Mutating an antibody Fv against a DUF6566 domain-containing protein

The target was a DUF6566 domain-containing protein from Bacteria candidate phyla: MVQRKIFPAYGGYNVAVASEQMKDGKWAAVATITHSTGTGQRIIDLPIPNQRFETEEEAERSVVKMAMEWIDRNAPSEESGDPAKVA

The starting Fv, numbered sequentially along each chain, was: VH: QVQLVQSGAEVKKPGASVKLSCKASGFTFTESYMSWVRQAPGQGLEWMGEIDIGDGYTNYAQKFQGRVTITADTSTSTAYMELSSLRSEDTAVYYCARRNRYYEVPSDSHEIEQGLSWGQGTLVTVSS VL: DIQMTQSPSSLSASVGDKVTITCHASQGILNRLAWYQQKPGKAPKPLIYAASLRESGVPSRFSGGGSGADYTLTISSLQPEDFATYYCQQRLQYPLTFGQGTKVEIK

A model of the two together, with the target as the first chain:
């Protein structure tokens, strides 16, 4: 029932998605973001909004979208070189 | 050493607001989430909301939506929680709690560290 | 909101006993569950993350298990310092709700 799918992103990020059918027949999914840097791999576990999904595909698309939005907000910070902007 | 030091106890009248502070040290402030959790006398823990300090995004429990504001000041490494329109049922100990935005996976470790730490708590008493 | 229900609400036990506390979520939470220990007048102390991973420095007598909607915290041999209240928290979905707590008392 639980499956993991990997969605490549940019900037060394990947999104791993796992989904599960709940007792009431609805679906939940979670995203785990991994970020490969020059020195290692970082893991970010994202909570999801309070929303239930009728299908596995809806649950997966929702968490992938949320994970990509997180990456968009956070991916370019190291390119600045200005300490005040990194803050 | 990681420390979260909260502001002192407050006594408020119904209808007032309170703004609590949580001063952080010993970790990278901007790579953290800061949560606020309260506990009424003799009761359990209640999650109120959190801020991703690095990007400023907040999430609040719907029960507090419109009354709670969580902020962070990166120049002083201090998080704040403001609760407005206070009622007697808001009497509680309020905790700040920190975790890393991420953790690393060491190749040979059987344990992980999320950098979870809690402040000492601040009692807010709301009485007529 | 995901509701978290702990069982039992309280228990009495002796030093050396095996103690099991359960936590039931109103829906499956994909192992996104944490456990905390709290003593009177103190802030909660983290024990378990992701249902089964011990936080660094937590004694090995503490273990977590379960899946789907049903999770357990087990203390294999209760020590004097383990008399406290224990809380579970789901971390799948905002708001990140807690169980009502389980008080472990000396018999």
């Amino acid at each position: 029932m639980v499956q993991r799918k990997i969605f490549p992103a940019y900037g060394g990020y990947n999104v791993a998605v796992a989904s599960e059918q709940m007792k009431d027949g609805k679906w939940a999914a979670v995203a785990t973001i991994t970020h490969s840097t020059g020195t290692g791999q970082r893991i970010i576990d994202l909570p999801i909004p309070n929303q239930r999904f009728e299908t596995e595909e809806e649950a997966e698309r929702s968490v992938v979208k949320m994970a990509m939005e997180w990456i968009d907000r956070n991916a370019p910070s190291e390119e600045s070189g200005d300490p005040a902007k990194v803050a | 050493q990681v420390q979260l030091v909260q502001s002192g106890a407050e006594v408020k009248k119904p209808g007032a607001s309170v703004k609590l502070s949580c001063k952080a040290s010993g970790f990278t402030f901007t790579e953290s989430y800061m949560s606020w959790v309260r506990q009424a006398p003799g009761q359990g823990l209640e999650w109120m909301g959190e801020i991703d300090i690095g990007d400023g995004y907040t999430n609040y429990a719907q029960k507090f939506q419109g009354r709670v504001t969580i902020t962070a000041d990166t120049s002083t490494s201090t998080a704040y929680m403001e609760l407005s329109s206070l009622r007697s049922e808001d009497t509680a100990v309020y905790y700040c709690a920190r975790r890393n935005r991420y953790y690393e996976v060491p190749s040979d470790s059987h344990e992980i560290e999320q950098g979870l730490s809690w402040g000492q708590g601040t009692l807010v008493t709301v009485s007529s | 909101d995901i509701q978290m229900t702990q069982s039992p609400s309280s228990l009495s036990a002796s030093v050396g006993d095996k103690v099991t506390i359960t936590c039931h979520a109103s829906q499956g939470i994909l192992n996104r569950l944490a456990w905390y220990q709290q003593k009177p007048g103190k802030a909660p102390k983290p024990l378990i993350y992701a249902a089964s991973l011990r936080e660094s420095g937590v004694p090995s007598r503490f273990s977590g298990g379960g899946s789907g909607a049903d999770y357990t915290l087990t203390i294999s041999s209760l020590q004097p310092e383990d008399f406290a209240t224990y809380y579970c928290q789901q971390r799948l979905q905002y708001p990140l709700t807690f169980g009502q707590g389980t008080k472990v008392e000396i018999k």

All structures and binding changes here came from computational prediction, and none was measured.

Step 1. We began with heavy Arg101Gln + light Asn31Asp. Heavy Arg101, in CDR-H3, hydrogen-bonded to target Asn74, while light Asn31, in CDR-L1, had no stable partner. When modeled, the pair appeared to leave binding unaffected, so the starting design remained the current lead. The glutamine only grazed the target and the aspartate found no partner, suggesting that the bond to Asn74 was dispensable.

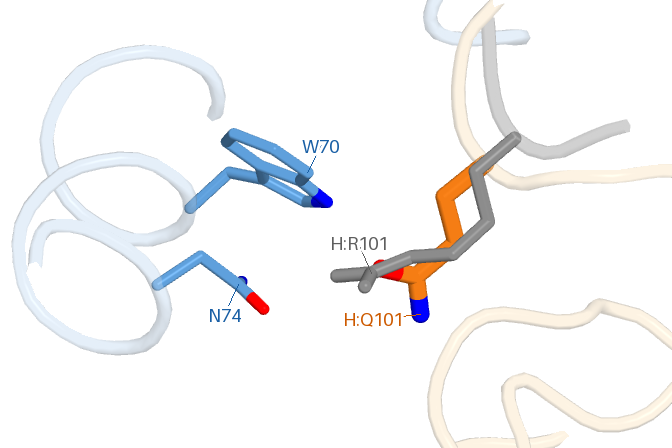
Heavy Arg101Gln near target Trp70 and Asn74, with the old side chain gray, the new one orange and target residues blue. Only one of the repeated predictions is pictured each time, with dashes for its possible hydrogen bonds; a bond that most other predictions lack is treated as absent in the text.

Step 2. Next came heavy Asp55Tyr + heavy Tyr102Ala + light Gln93Leu. The old residues respectively formed a salt bridge with target Arg73, lay against target Arg42 and Ile44, and rested on target Ile48 and Asn50. The predicted binding verdict was neutral. Heavy Tyr55 hydrogen-bonded to Arg73, heavy Ala102 retained only Ile44, and light Leu93 made glancing contacts. Heavy Glu104 lost its salt bridge to Arg42 while heavy Tyr33 reached target Pro47, so gains and losses may have canceled.

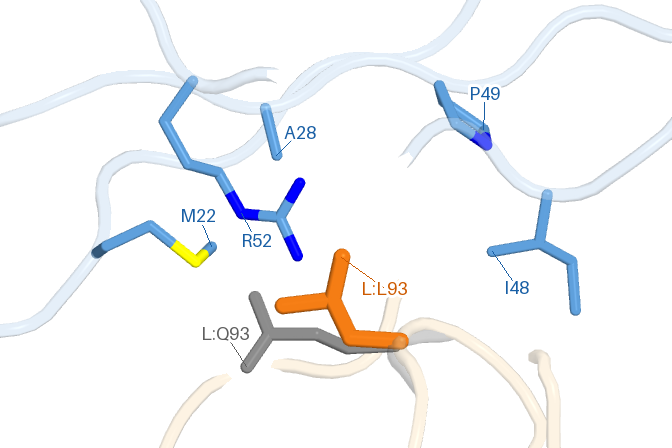
Light Gln93Leu with target Met22, Ala28, Ile48, Pro49 and Arg52, the old binder superposed on the new pose.

Step 3. We tried heavy Asp55Glu + heavy Glu104Gln + light Gly28Ser. The two acids paired with target Arg73 and Arg42, and the glycine brushed target Met22. With these in place, the target was predicted to be engaged as well as by the current lead. Heavy Glu55 kept its salt bridge and reached target Asn74, and light Ser28 hydrogen-bonded to target Glu20. These additions perhaps offset the charge pairing lost at heavy 104.

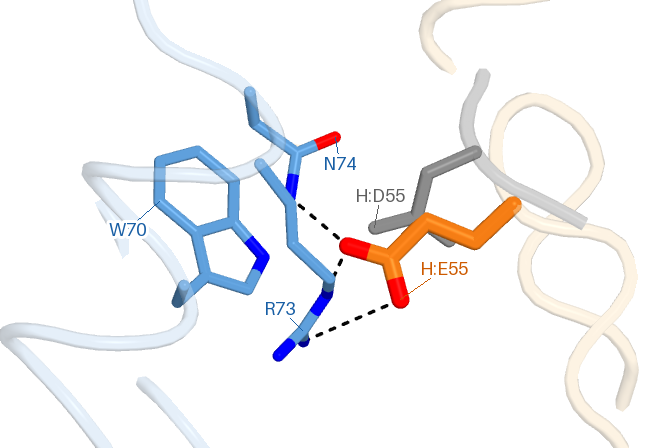
Heavy Asp55Glu beside target Trp70, Arg73 and Asn74.

Step 4. In heavy Asp55Phe + light Leu30Ile, we replaced the partner of target Arg73 and a CDR-L1 leucine touching target Val2, Glu20 and Val30. Modeled binding appeared essentially unchanged. The phenylalanine lay against Arg73, and the isoleucine against target Ala18 and Val30. Heavy 55 seemed undemanding, having now accepted acids and aromatics alike.

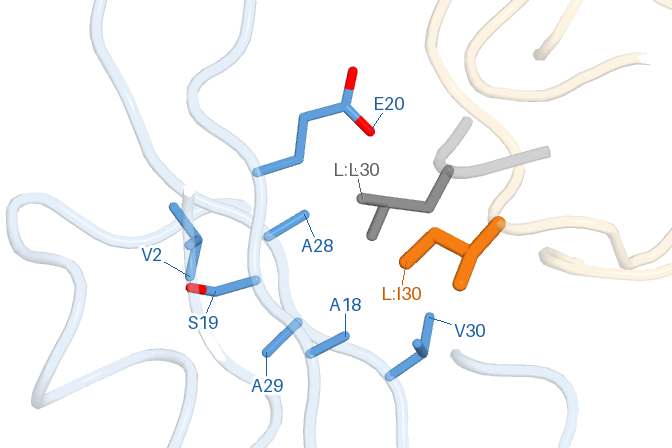
Light Leu30Ile among target Val2, Ala18, Ser19, Glu20, Ala28, Ala29 and Val30.

Step 5. We turned to CDR-L3 with light Leu92Phe + light Gln93Glu. The leucine touched target Val30 and Ile48, sharing a backbone hydrogen bond with the latter, and the glutamine touched Ile48 and Asn50. The predicted verdict was favorable, and this became the current lead. Light Phe92 covered target Met22, Ala28 and Val30, and light Glu93 formed a salt bridge with target Arg52. The backbone bonds to Ile48 disappeared, and target Asp45 exchanged its salt bridge with light Arg32 for a backbone bond with heavy Arg101. A ring on a nonpolar patch and a matched charge could both have helped.

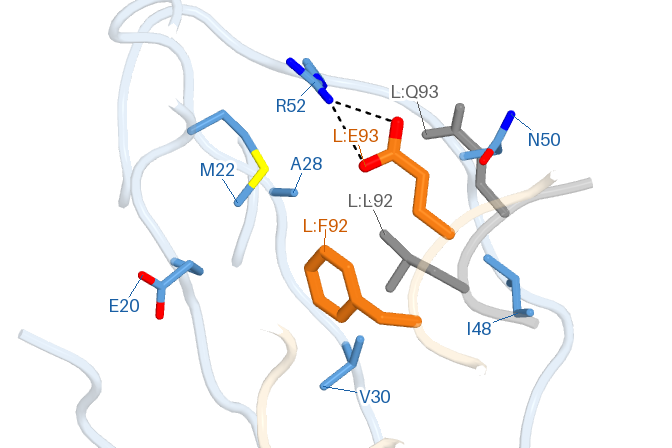
Light Leu92Phe + light Gln93Glu with target Glu20, Met22, Ala28, Val30, Ile48, Asn50 and Arg52.

Step 6. Light Phe92Asn replaced the ring covering target Met22, Ala28 and Val30. The target was predicted to be engaged less well than by the current lead, so phenylalanine stayed. Asparagine only skimmed target Val30 and Ile48, and hydrogen bonds shifted elsewhere. A small polar side chain was probably a poor cover for this nonpolar surface.

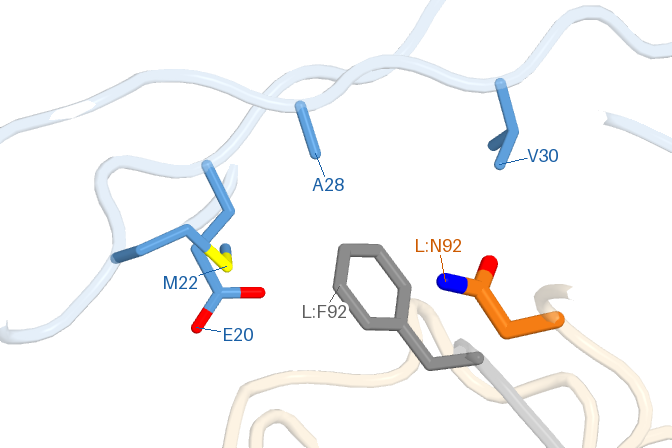
Light Phe92Asn facing target Glu20, Met22, Ala28 and Val30.

Step 7. We combined light Leu30Ile + light Tyr49Phe + light Tyr94Glu. The leucine now touched target Val2, Ala18, Ser19, Glu20 and Val30. Light Tyr49, in the framework, hydrogen-bonded to target Asp45, and light Tyr94 lay on target Ile48 and Asn50, with a backbone bond to the latter. In the model, this combination appeared to impair binding. Isoleucine kept the leucine's contacts, but Phe49 lacked the hydroxyl for Asp45 and Glu94 hardly reached Asn50. The tyrosine replacements were therefore the likelier cause.

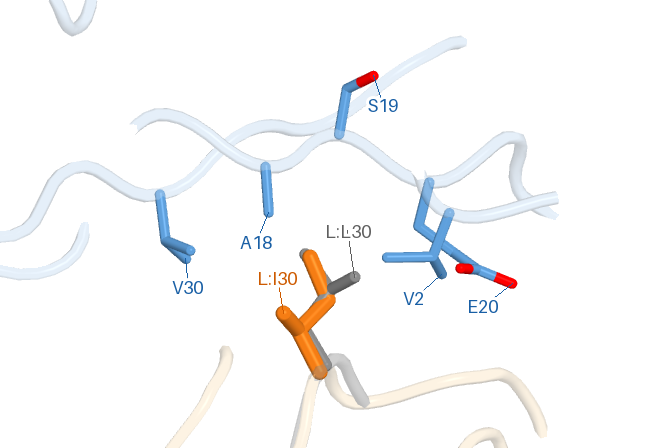
Light Leu30Ile against target Val2, Ala18, Ser19, Glu20 and Val30.

Step 8. We then took light Leu30Ile alone, replacing the leucine that spanned target Val2, Ala18 to Glu20, and Val30. The computed verdict was favorable, and the mutation joined the current lead. Isoleucine held the same contacts except Val2, so the contacts did not explain the gain. Its branched shape may have suited the strand surface, though no benefit had shown in the different background of step 4. The result further implicated the tyrosine mutations in step 7.

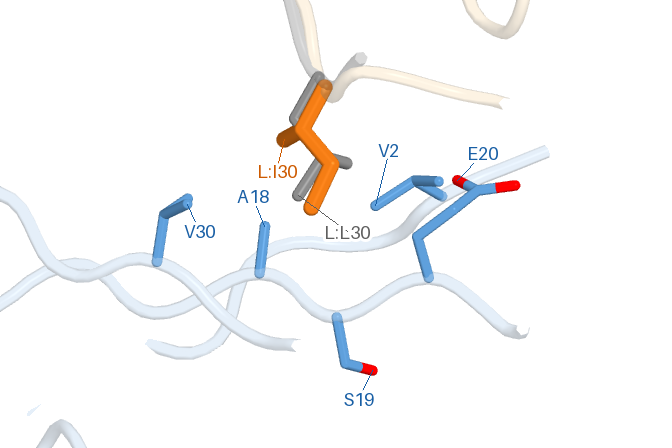
Light Leu30Ile with target Val2, Ala18, Ser19, Glu20 and Val30.

Step 9. Next was heavy Asp55Phe + heavy Glu104Asp + light Asn31Asp. Heavy Glu104 paired with target Arg42, while the other two residues, by now, had no lasting contacts. The target was predicted to be engaged better than by the current lead, and all three mutations were carried forward. Heavy Asp104 kept the salt bridge, heavy Phe55 stayed clear of the target, and light Asp31 paired with target Arg4. That new pairing, absent in step 1, was a plausible contributor, but no mutation was tested separately.

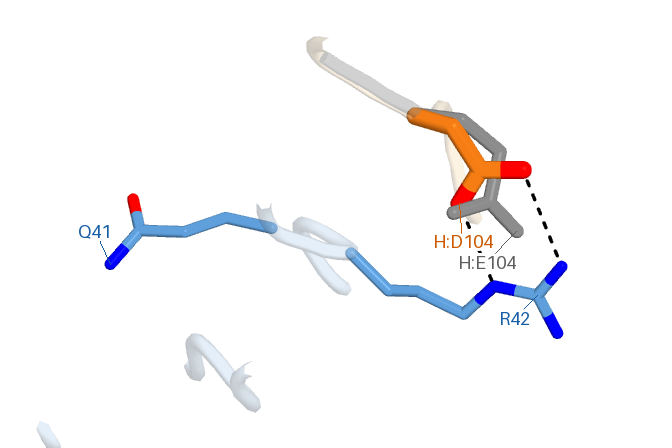
Heavy Glu104Asp beside target Gln41 and Arg42.

Step 10. Light Gly28Tyr put a ring where glycine had brushed target Glu20 and Met22. It appeared to leave modeled binding unaffected and was not retained. The tyrosine lay along target Glu20, Met22 and Lys23, and light Gln27 bonded to the Lys23 backbone. Added contact on this largely polar surface apparently offered little.

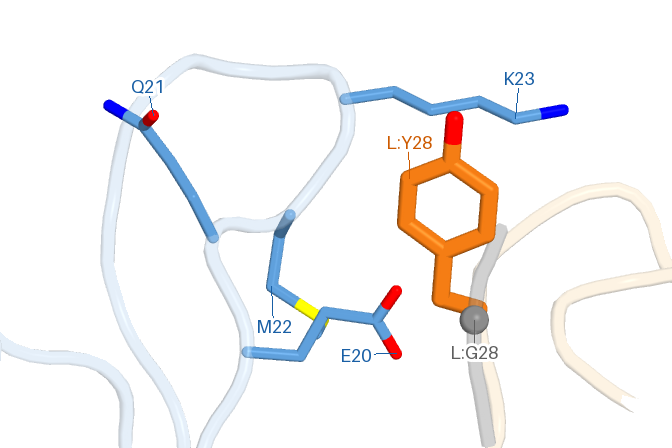
Light Gly28Tyr alongside target Glu20, Gln21, Met22 and Lys23.

Step 11. We tried heavy Arg101Gln + light Gly28Tyr + light Tyr94Arg. The arginine shared a backbone bond with target Asp45, the glycine grazed target Glu20 and Met22, and the tyrosine covered target Ile48 and Asn50. The predicted verdict was unfavorable. Light Tyr28 settled as before, but heavy Gln101 lost the backbone bond. Light Arg94 kept only its backbone bond to Asn50, and light Leu96 also left Ile48. Loosening at either Asp45 or Ile48 could have been responsible.

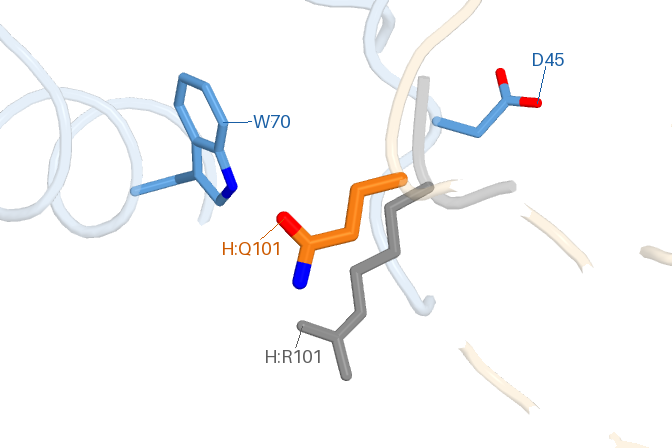
Heavy Arg101Gln near target Asp45 and Trp70.

Step 12. Heavy Ser107Lys changed a CDR-H3 serine that hydrogen-bonded to the backbone of target Thr39 and Gly40. With lysine in place, predicted engagement matched the current lead, and we kept serine. The side-chain bonds vanished but the main-chain bond to Thr39 survived, suggesting that the hydroxyl was not essential.

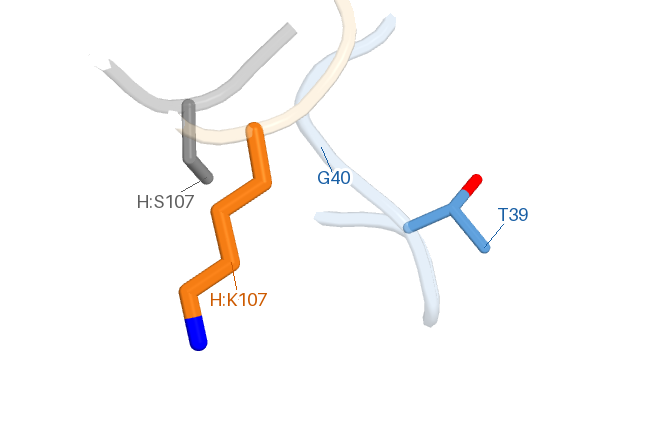
Heavy Ser107Lys at target Thr39 and Gly40.

Step 13. Heavy Arg101Gln + light Gly28Tyr again replaced the backbone partner of target Asp45 and the glycine near target Glu20 and Met22. The pair appeared to impair modeled binding severely. Glutamine lost the Asp45 bond, and tyrosine touched only Glu20. Since light Gly28Tyr alone was neutral, suspicion fell on the glutamine or the combination. The contacts did not explain why the drop exceeded that in step 11.

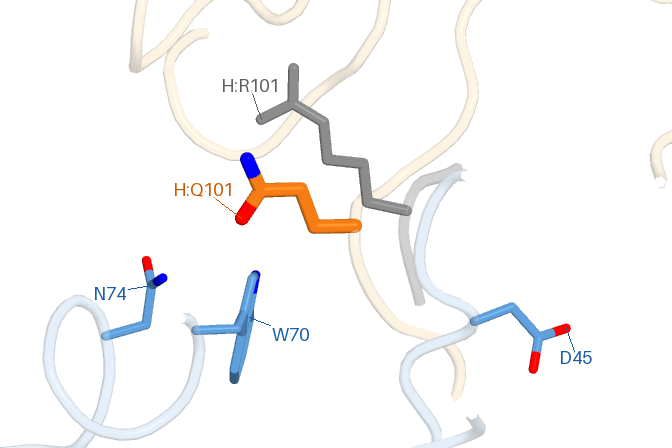
Heavy Arg101Gln with target Asp45, Trp70 and Asn74.

Step 14. In heavy Tyr33Phe + light Gly28Tyr, the old CDR-H1 tyrosine skimmed target Asp45, Leu46 and Pro47, and the glycine skimmed target Glu20 and Met22. The computed verdict was unfavorable. Light Tyr28 stretched along Glu20 to Lys23, but heavy Phe33 had no stable contact. Heavy Tyr103, light Tyr94 and light Leu96 lost their packing with target Asp45, Asn50 and Ile48, respectively. The missing hydroxyl may have helped seat that target loop.

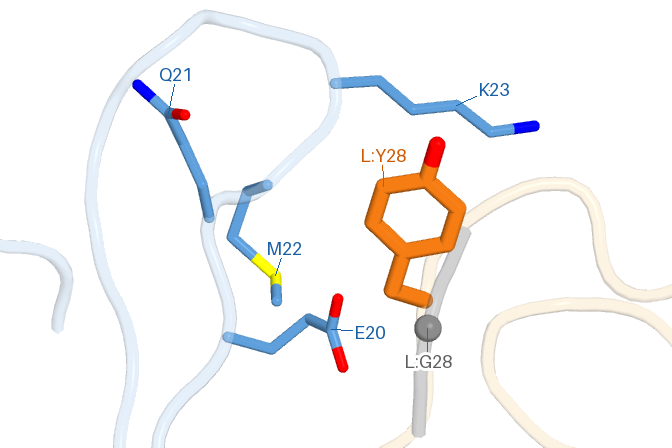
Light Gly28Tyr next to target Glu20, Gln21, Met22 and Lys23.

Step 15. We tested heavy Asp52Phe + heavy Arg101Gln + light Arg32Gln. Heavy Asp52 had no regular partner, and heavy Arg101 held its backbone bond to target Asp45. Light Arg32 touched target Val30 and bonded to Thr32, but sat near the like-charged target Arg4. Predicted engagement was about as good as the current lead's, so nothing was adopted. Heavy Phe52 grazed target Pro47, while light Gln32 kept Val30 and shed both the repulsion and the hydrogen bond. This time heavy Gln101 preserved the Asp45 bond, hinting that the backbone pairing mattered more than the arginine itself.

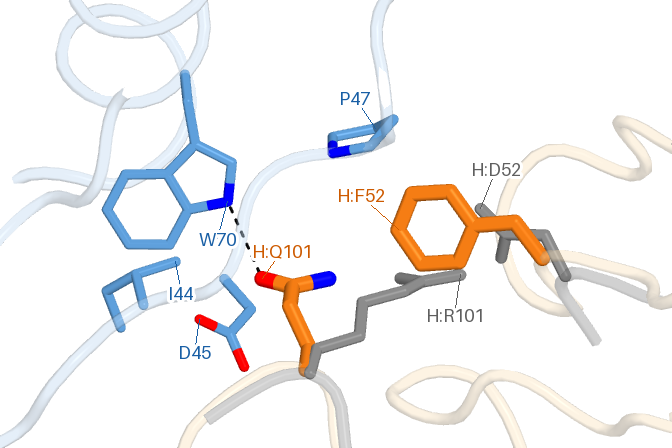
Heavy Arg101Gln + heavy Asp52Phe with target Ile44, Asp45, Pro47 and Trp70.

The best design came from step 9, with a confidently modeled interface and predicted binding far better than at the start. It carried heavy Asp55Phe + Glu104Asp and light Leu30Ile + Asn31Asp + Leu92Phe + Gln93Glu.

Its sequence was: VH: QVQLVQSGAEVKKPGASVKLSCKASGFTFTESYMSWVRQAPGQGLEWMGEIDIGFGYTNYAQKFQGRVTITADTSTSTAYMELSSLRSEDTAVYYCARRNRYYDVPSDSHEIEQGLSWGQGTLVTVSS VL: DIQMTQSPSSLSASVGDKVTITCHASQGIIDRLAWYQQKPGKAPKPLIYAASLRESGVPSRFSGGGSGADYTLTISSLQPEDFATYYCQQRFEYPLTFGQGTKVEIK

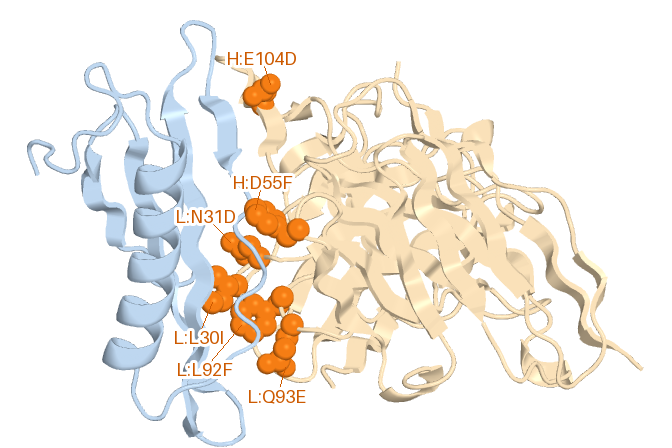
The final complex, with the target pale blue, the binder pale orange and side chains differing from the start as orange spheres.

So what did this target want? The predictions favored nonpolar cover around target Val30: isoleucine at light 30, toward Ala18, and phenylalanine at light 92, toward Met22 and Ala28. The best model placed acids at light 31, light 93 and heavy 104, opposite target Arg4, Arg52 and Arg42, although their individual contributions were not isolated. CDR-H3 ran along target Thr39 to Asp45, pairing backbones through heavy 101, 103, 105 and 107, with heavy Tyr102, Tyr103 and Val105 covering target Arg42 to Ile44. Heavy Arg99 and light Tyr49 held target Asp45, while light Tyr94 and Leu96 covered target Ile48.

The predictions disfavored a small polar residue at light 92, as well as combinations that broke the backbone bond to target Asp45 or replaced the tyrosines at heavy 33, light 49 or light 94. Extra bulk at light 28 brought no predicted benefit, while heavy 55 and the side chain of heavy 107 appeared to leave room for variation.